# A nanobody against a putative lactoylglutathione lyase relative

The site posed a problem of mixed chemistry: greasy side chains on the target's strands lay beside loops rich in glutamate, serine and proline. A binder had to cover the nonpolar surface while accommodating the charges around it. The target was a putative enzyme related to lactoylglutathione lyase, from Modestobacter roseus. Every structure and effect on binding described here came from computation, not experiment.

Target sequence: MPTILPMLLTADPERLRDFYVGALGAAEVERTSPEEAGEPPSFLSVRFDDSALGFIRESDPPAGNRTLLSIDVADVDALLDAVRAHGGAVTGGPTDMARGVRVAHVTDPDGNPVNLQCPVRH

Starting nanobody: QVQLQESGGGLVQPGGSLRLSCAASGSIGLLIEMGWYRQVPGKERELVATIMIFGSERFADSARGRFTISRGNAKNTVYLQMNNLKPEDTAVYYCWSASVGGRAVVTWGQGTQVTVSS

The predicted pose of the binder on its target:
């Protein structure tokens, strides 16, 4: 069965890792770097339950936001202060949408758009 | 697993040039980064140059301007062109790679000796 690993190109994989771990509740799972101290990783990955997200170091990442990550979380409202504290921004919501979904639109520290969603209570 | 095989080392006079090659083989996956480190006996390995899958390069200060790095993605090979070699460039040069193919893996070659001596 095919699987998918989305990978973000970023000048700073560790800064993105800090956001997805610290604000959105992911856990770091893999990295590639030489054993020598001080060398930045070429690749980092984090996991949300059974899904993973990778970060590839690229000093001049391509412009444009043609992909939108949509992340199911337990409580959208509870994350927004941490989003701001870890270099992100809230660009829309939180608001209730049709079919019992609560959403917020945020950005990560690179400005990548991220949709956060959870069930509305009730 | 990934295996790395270096070639192109040798003895050269100061001011001379050498070209190192490194070919990856085996269960390679996606080669995110390839590059070169070097080690003088009694010291830790140090960066020389690396190149990312999409072409971004990193150089140690000692190599910048004298060395160039290139990568043949279809052949899974990285090259280091070393010009204007100096005695302090004498070291064992190790190819290394970072790949993702189910798991992230860092692999080192066996090393090739470069000696710069008059």
């Amino acid at each position: 069965m095919p699987t998918i690993l989305p990978m973000l190109l970023t000048a700073d994989p560790e800064r993105l890792r800090d956001f997805y771990v610290g604000a959105l509740g992911a856990a770091e799972v893999e990295r590639t770097s030489p054993e020598e101290a001080g060398e930045p990783p070429s690749f980092l990955s984090v996991r949300f339950d059974d899904s993973a997200l990778g970060f590839i170091r690229e000093s001049d990442p391509p412009a444009g936001n043609r992909t939108l990550l949509s992340i199911d979380v337990a409580d959208v409202d509870a994350l927004l202060d941490a989003v701001r504290a870890h270099g992100g921004a809230v660009t829309g919501g939180p608001t209730d949408m049709a079919r019992g979904v609560r959403v917020a639109h945020v950005t990560d520290p690179d400005g990548n758009p991220v949709n956060l969603q959870c069930p509305v209570r009730h | 697993q990934v295996q790395l095989q270096e070639s192109g080392g040798g003895l050269v006079q100061p001011g001379g040039s050498l070209r190192l090659s490194c070919a990856a083989s085996g269960s390679i996956g996606l080669l995110i980064e390839m590059g070169w480190y070097r080690q003088v006996p009694g010291k830790e390995r140090e960066l020389v140059a690396t190149i990312m899958i999409f072409g971004s390069e990193r150089f140690a200060d000692s190599a910048r301007g004298r060395f160039t790095i290139s990568r043949g993605n279809a052949k899974n090979t990285v090259y280091l062109q070393m010009n204007n070699l100096k005695p302090e460039d004498t070291a064992v040069y190790y190819c290394w790679s970072a790949s993702v193919g189910g798991r992230a893996v860092v692999t080192w070659g066996q090393g090739t000796q470069v000696t710069v001596s008059s």

Numbering is sequential along each chain, not by an antibody scheme. Every substitution was in the nanobody, and each mutant was built on and compared with the best design so far, the incumbent.

## CDR3 and CDR2 against the target's strands

The first mutant had phenylalanine in place of Ala98, which rested on the target's Thr32, and glycine in place of Ser99, which had no steady partner. Together they were predicted to weaken binding greatly, and no reliable pose emerged. The ring may have been too bulky, or glycine may have loosened CDR3.

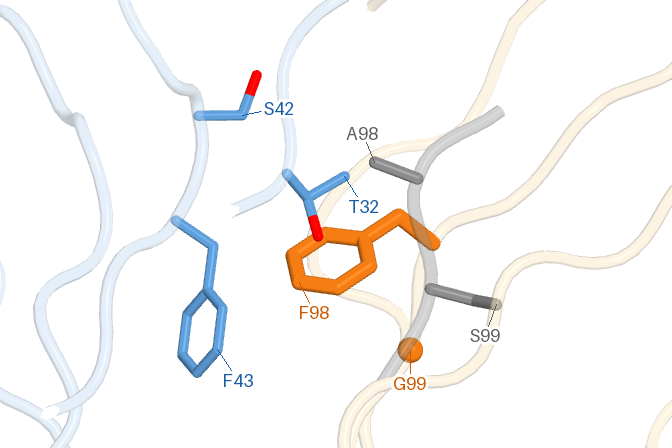
Phenylalanine at 98 and glycine at 99 near target Thr32, Ser42 and Phe43, with old side chains gray, new ones orange and target residues blue. In every panel, a dashed line is a polar contact in that particular model; the description keeps to bonds found in a majority of the models.

Valine in place of Phe54 removed a CDR2 ring that lay against the target's Leu9. This likely disfavored complex formation, and the complex could not be modelled with confidence. Valine was perhaps too short to reach the leucine.

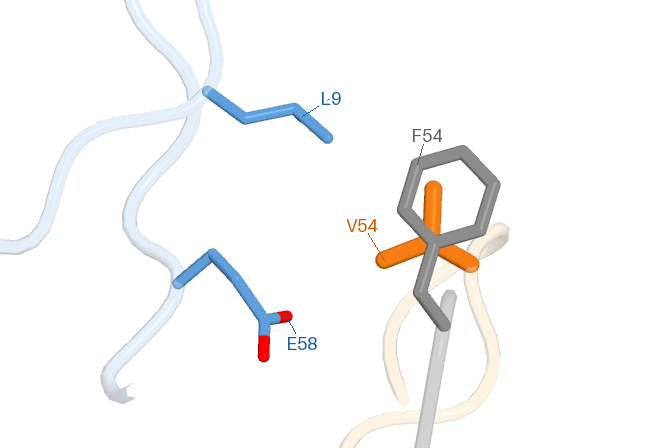
Valine in place of Phe54, with target Leu9 and Glu58.

Asparagine in place of Ser99 changed a residue with no lasting hold on the target. The mutant's predicted binding paralleled the incumbent's, and the serine stayed. Asparagine found no partner either, which probably explained the indifference.

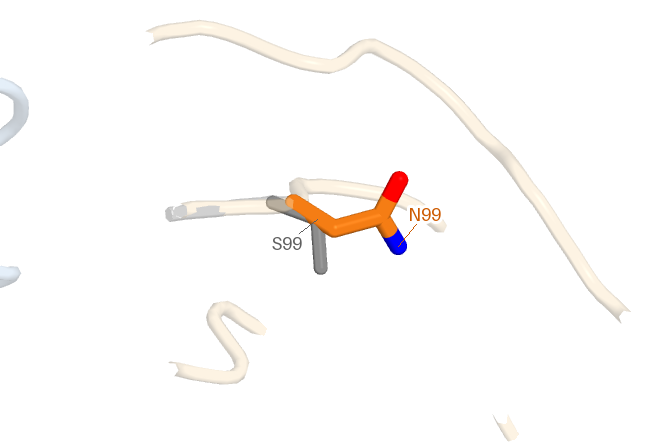
Asparagine in place of Ser99, with no target residue near enough to draw.

Next came methionine in place of Ile32, which touched the target's Ser42 and Ile56, and glycine in place of Met52, which covered its Ser42 and Arg57. The computed effect was much weaker binding, with no dependable pose. Glycine may have left a cavity, although the methionine could also have contributed.

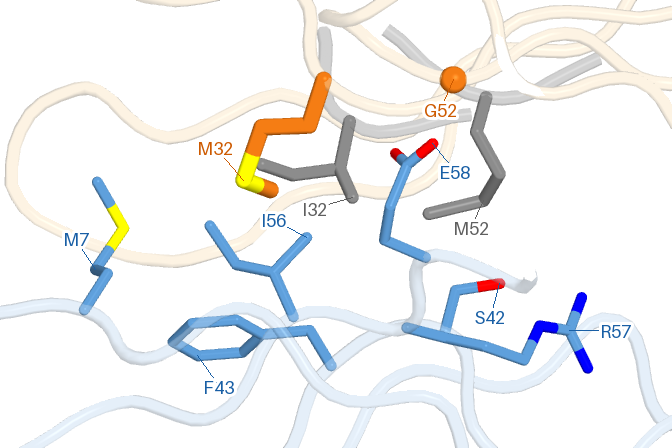
Methionine at 32 and glycine at 52, with target Ser42, Phe43, Ile56 and Arg57.

Glycine in place of Ser99 returned, now with proline in place of Ala104. The alanine touched the target's Glu30 and Phe43 and hydrogen-bonded to Glu30 through its backbone. The pair likely disfavored association, and the placement became uncertain. Proline lacks an amide hydrogen and might have broken that bond, but the glycine remained a suspect.

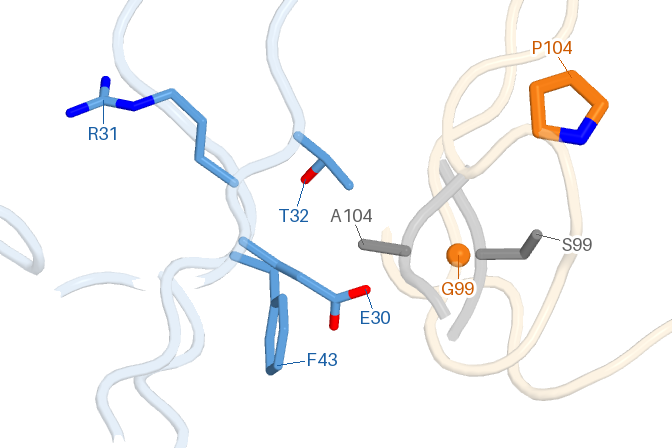
Proline at 104 and glycine at 99, laid onto the incumbent's pose near target Glu30, Thr32 and Phe43.

## Around the target's Leu9

Leucine in place of Phe54, the partner of the target's Leu9, came with arginine in place of Gly102, which grazed its Glu30. This mutant outperformed the incumbent in predicted binding and replaced it. Leu54 kept the Leu9 contact and also reached the target's Glu58 and Pro62, while Arg102 had no steady partner. A better fit at 54 seemed the likelier cause, though neither substitution was tested alone.

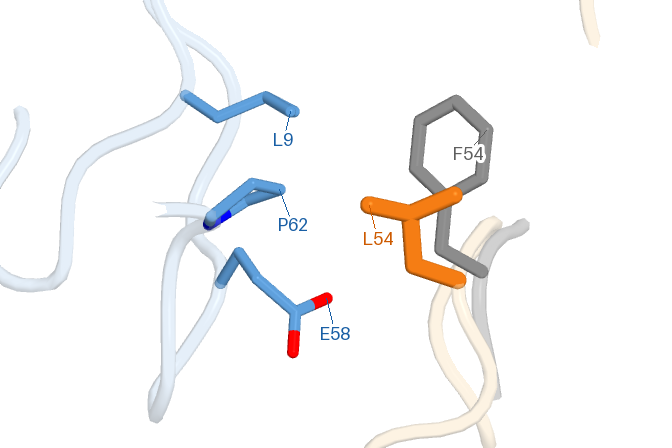
Leucine in place of Phe54, with target Leu9, Glu58 and Pro62.

Isoleucine in place of that Leu54 was combined with tyrosine in place of Arg58. The arginine formed a salt bridge with the target's Glu39 and lay on Pro40, close to the like-charged Arg57. These were predicted to weaken binding severely, leaving no convincing pose. The salt bridge was necessarily lost, and isoleucine, branched near the backbone like valine, may have fitted poorly.

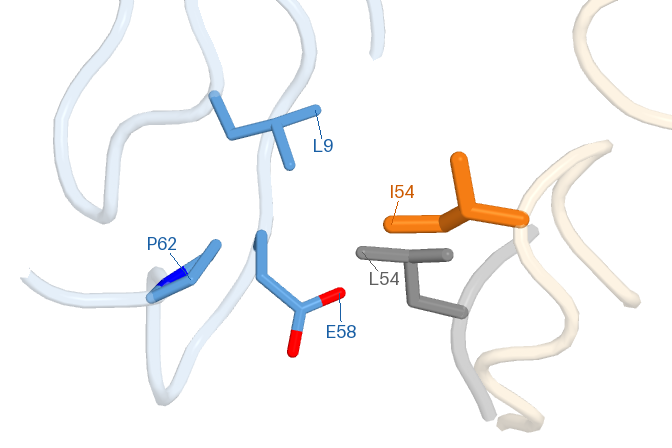
Isoleucine in place of Leu54, with target Leu9, Glu58 and Pro62.

## From the target's Thr32 to Pro34

Isoleucine in place of Ala98, beside the target's Thr32, arrived with arginine in place of Gly101, which made no steady contact. They likely favored complex formation, and both were carried forward. Ile98 still met Thr32, while Arg101 only brushed the target's Leu5. The nanobody's Tyr37 gained a hydrogen bond to the target's Glu35 backbone, and its Leu54 a backbone bond to Glu58, though some packing on Ser42 and Glu30 was lost. The interface seemed to have resettled, with neither substitution clearly responsible.

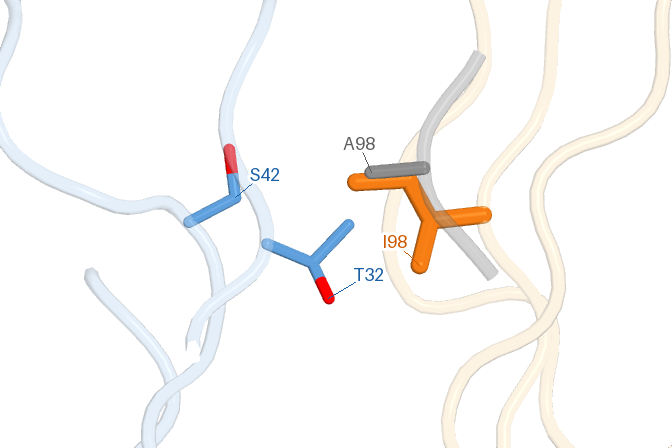
Isoleucine in place of Ala98, with target Thr32 and Ser42.

Threonine in place of Ile32, by then against the target's Phe43 and Ile56, accompanied tyrosine in place of Val106, which skimmed its Thr32. The mutant underperformed the incumbent in modelled binding. Tyr106 spread across the target's Thr32, Ser33 and Pro34, but the new threonine lost Phe43, and the nanobody's Glu44 approached the target's Glu36. Lost hydrophobic cover and charge repulsion may have outweighed the added contact.

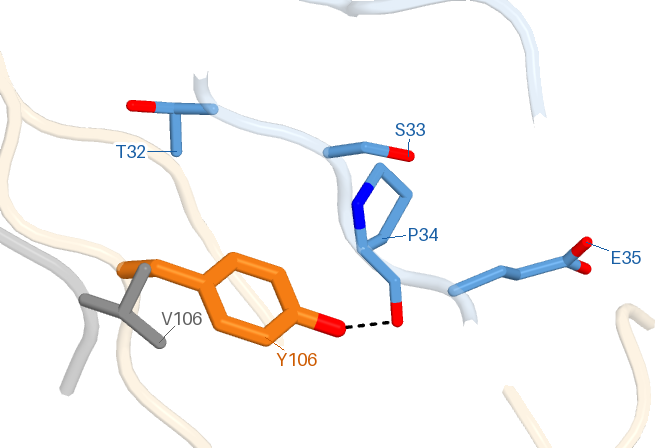
Tyrosine in place of Val106, with target Thr32, Ser33 and Pro34.

Valine in place of Trp96 shrank a side chain resting on the target's Pro34. Its predicted effect was to strengthen binding, and the mutant became the incumbent. Val96 still touched Pro34, and Ile98 now reached the target's Ser33. The nanobody's Tyr37 and Ser56 traded hydrogen bonds for packing on Glu35 and Ser59, respectively. Removing bulk may have let the target's loop settle more comfortably.

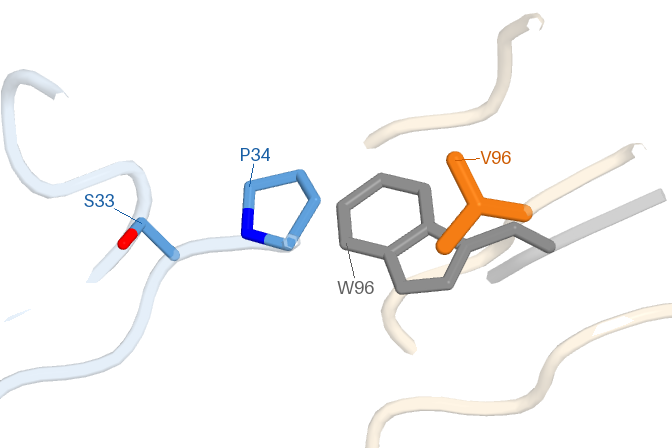
Valine in place of Trp96, with target Ser33 and Pro34.

## The charged margins and neighboring hydrophobic patches

Threonine in place of Ile53 altered a residue in only glancing contact with the target's Ile56 and Glu58. This likely left complex formation unaffected and was not kept. Thr53 still grazed Glu58, and the nanobody's Ile32 regained the target's Ser42. The position appeared to bear little load.

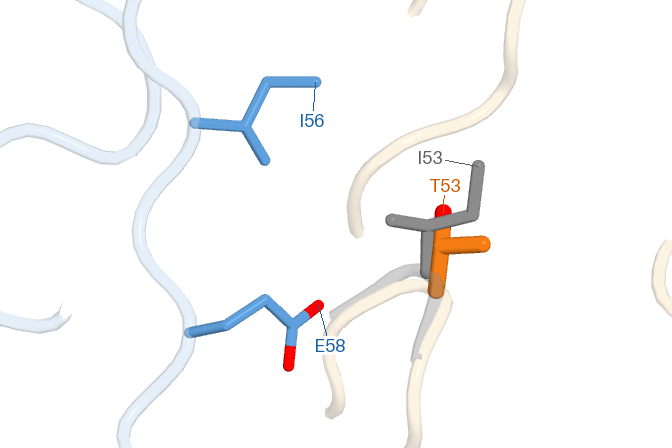
Threonine in place of Ile53, with target Ile56 and Glu58.

Isoleucine in place of Arg103 was paired with methionine in place of Ala104. The arginine lay along the target's Val29 and Glu30, forming a salt bridge with the latter; the alanine bonded to Glu30 through its backbone and touched Thr32 and Phe43. Predicted binding fell far below the incumbent's. Met104 preserved the alanine's contacts, but Ile103 hardly reached Glu30, and the nanobody's Ile32 and Val100 both lost Phe43. The missing salt bridge and crowding by methionine were both plausible causes.

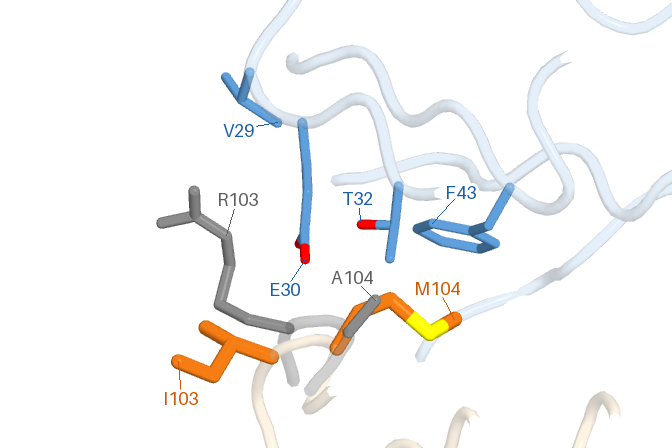
Isoleucine at 103 and methionine at 104, with target Val29, Glu30, Thr32 and Phe43.

Glycine in place of Glu33 removed a side chain that touched the target's Pro34, hydrogen-bonded to Ser42 and formed a salt bridge with Arg57. This alone was predicted to weaken binding greatly. Gly33 held nothing, and the nanobody's Met52 also lost Arg57. The carboxylate had probably anchored that arginine, compensating its charge within the interface.

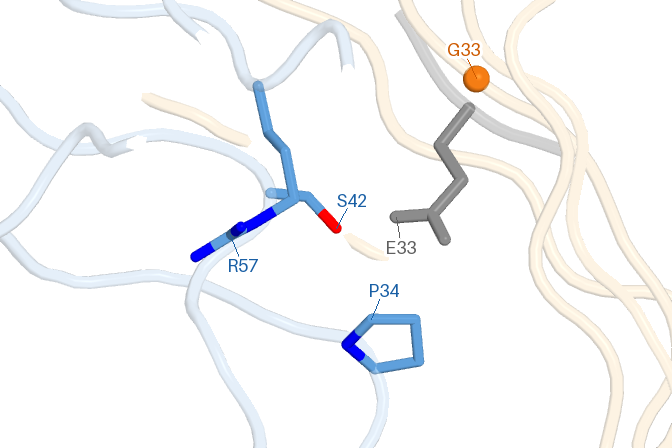
Glycine in place of Glu33, with target Pro34, Ser42 and Arg57.

Tyrosine in place of Leu30, which sat on the target's Met7, came with leucine in place of Arg58, the partner of its Glu39 and Pro40. The pair likely disfavored complex formation strongly, and no trustworthy pose resulted. Leucine could not supply the salt bridge, and tyrosine may have crowded Met7.

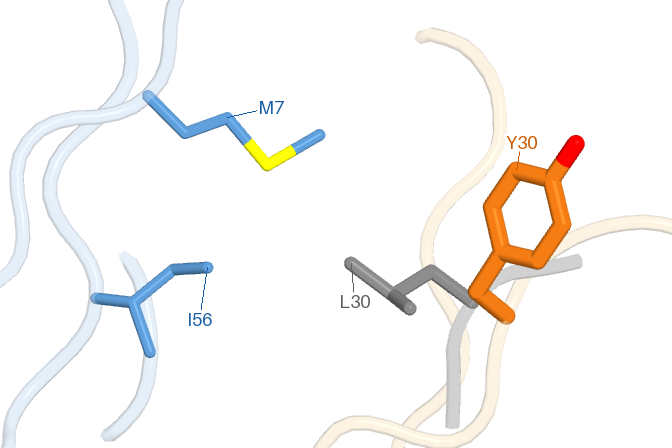
Tyrosine in place of Leu30, laid onto the incumbent's pose near target Met7 and Ile56.

Aspartate in place of Ser56, which hydrogen-bonded to the target's Glu58 and touched Ser59, was joined by proline in place of Val96, beside its Pro34. The mutant badly underperformed the incumbent in computed binding, and its orientation was unresolved. Aspartate may have repelled Glu58, while proline could have distorted the strand entering CDR3.

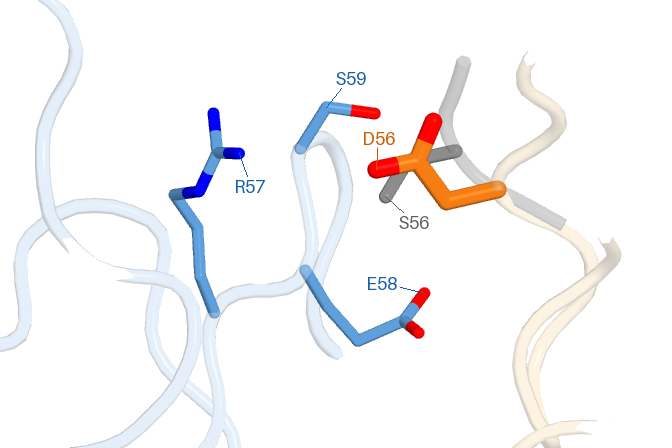
Aspartate in place of Ser56, with target Arg57, Glu58 and Ser59.

Histidine in place of Met52, over the target's Ser42 and Arg57, accompanied lysine in place of Arg102, which by now hydrogen-bonded to its Thr3. The predicted effect was weaker binding. His52 only skimmed the target's Arg57, Glu58 and Ser59, and Lys102 lost the Thr3 bond, merely grazing Leu5. Either loss could have accounted for the decline.

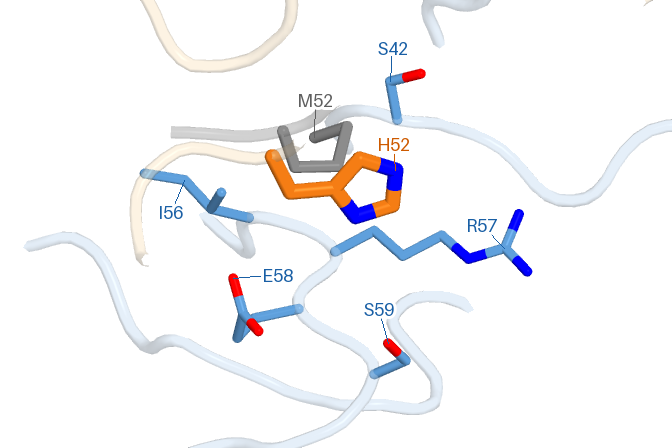
Histidine in place of Met52, with target Ser42, Arg57, Glu58 and Ser59.

Phenylalanine went in place of both Leu54, against the target's Leu9, Glu58 and Pro62, and Ile98, against its Ser33 and Pro34. This likely disfavored association heavily, and no credible pose was found. Since the starting design had accommodated Phe54, suspicion fell more on the ring at 98, though it was never tested alone.

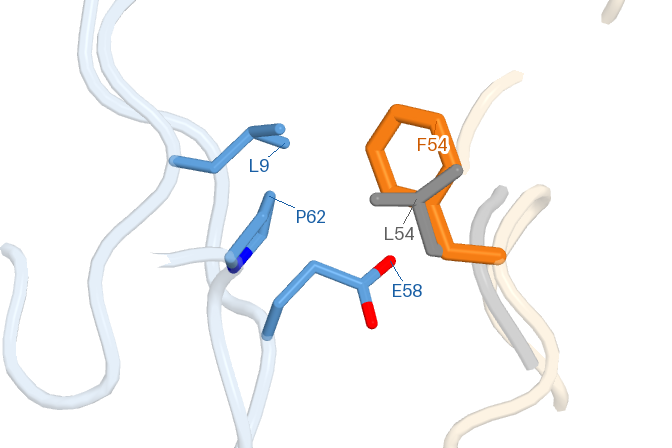
Phenylalanine in place of Leu54, laid onto the incumbent's pose near target Leu9, Glu58 and Pro62.

## What the target wanted

The best design was the mutant that introduced Val96, and it also carried Leu54, Ile98, Arg101 and Arg102. It had a confidently modelled interface and was predicted to bind far better than the start.

Final nanobody: QVQLQESGGGLVQPGGSLRLSCAASGSIGLLIEMGWYRQVPGKERELVATIMILGSERFADSARGRFTISRGNAKNTVYLQMNNLKPEDTAVYYCVSISVRRRAVVTWGQGTQVTVSS

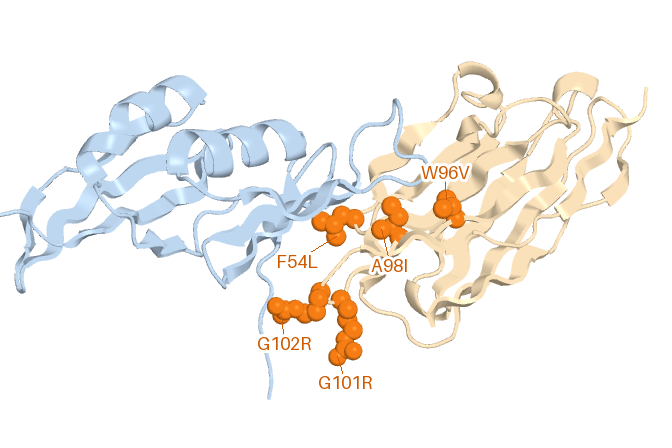
The final complex, with the target pale blue, the nanobody pale orange and side chains differing from the start as orange spheres.

The predictions favored aliphatic side chains of moderate size: the nanobody's Leu54 against the target's Leu9 and Pro62, and Val96 and Ile98 against Pro34. In the final model, Leu30, Ile32 and Val100 covered the target's Met7, Phe43 and Ile56, while Met52 lay over its Ser42 and Arg57.

They also favored complementary charges. The clearest case was the nanobody's Glu33 opposite the target's Arg57. Arg58 opposite Glu39 and Arg103 opposite Glu30 looked worth keeping, although each was replaced only alongside another substitution. Positions 53 and 99 tolerated threonine and asparagine, respectively, without predicted gain.

Single substitutions argued against glycine at 33, valine at 54 and retaining tryptophan at 96. Paired ones cautioned, less decisively, against phenylalanine at 98, glycine at 52 or 99, proline at 96 or 104, and an acid at 56 facing the target's Glu58.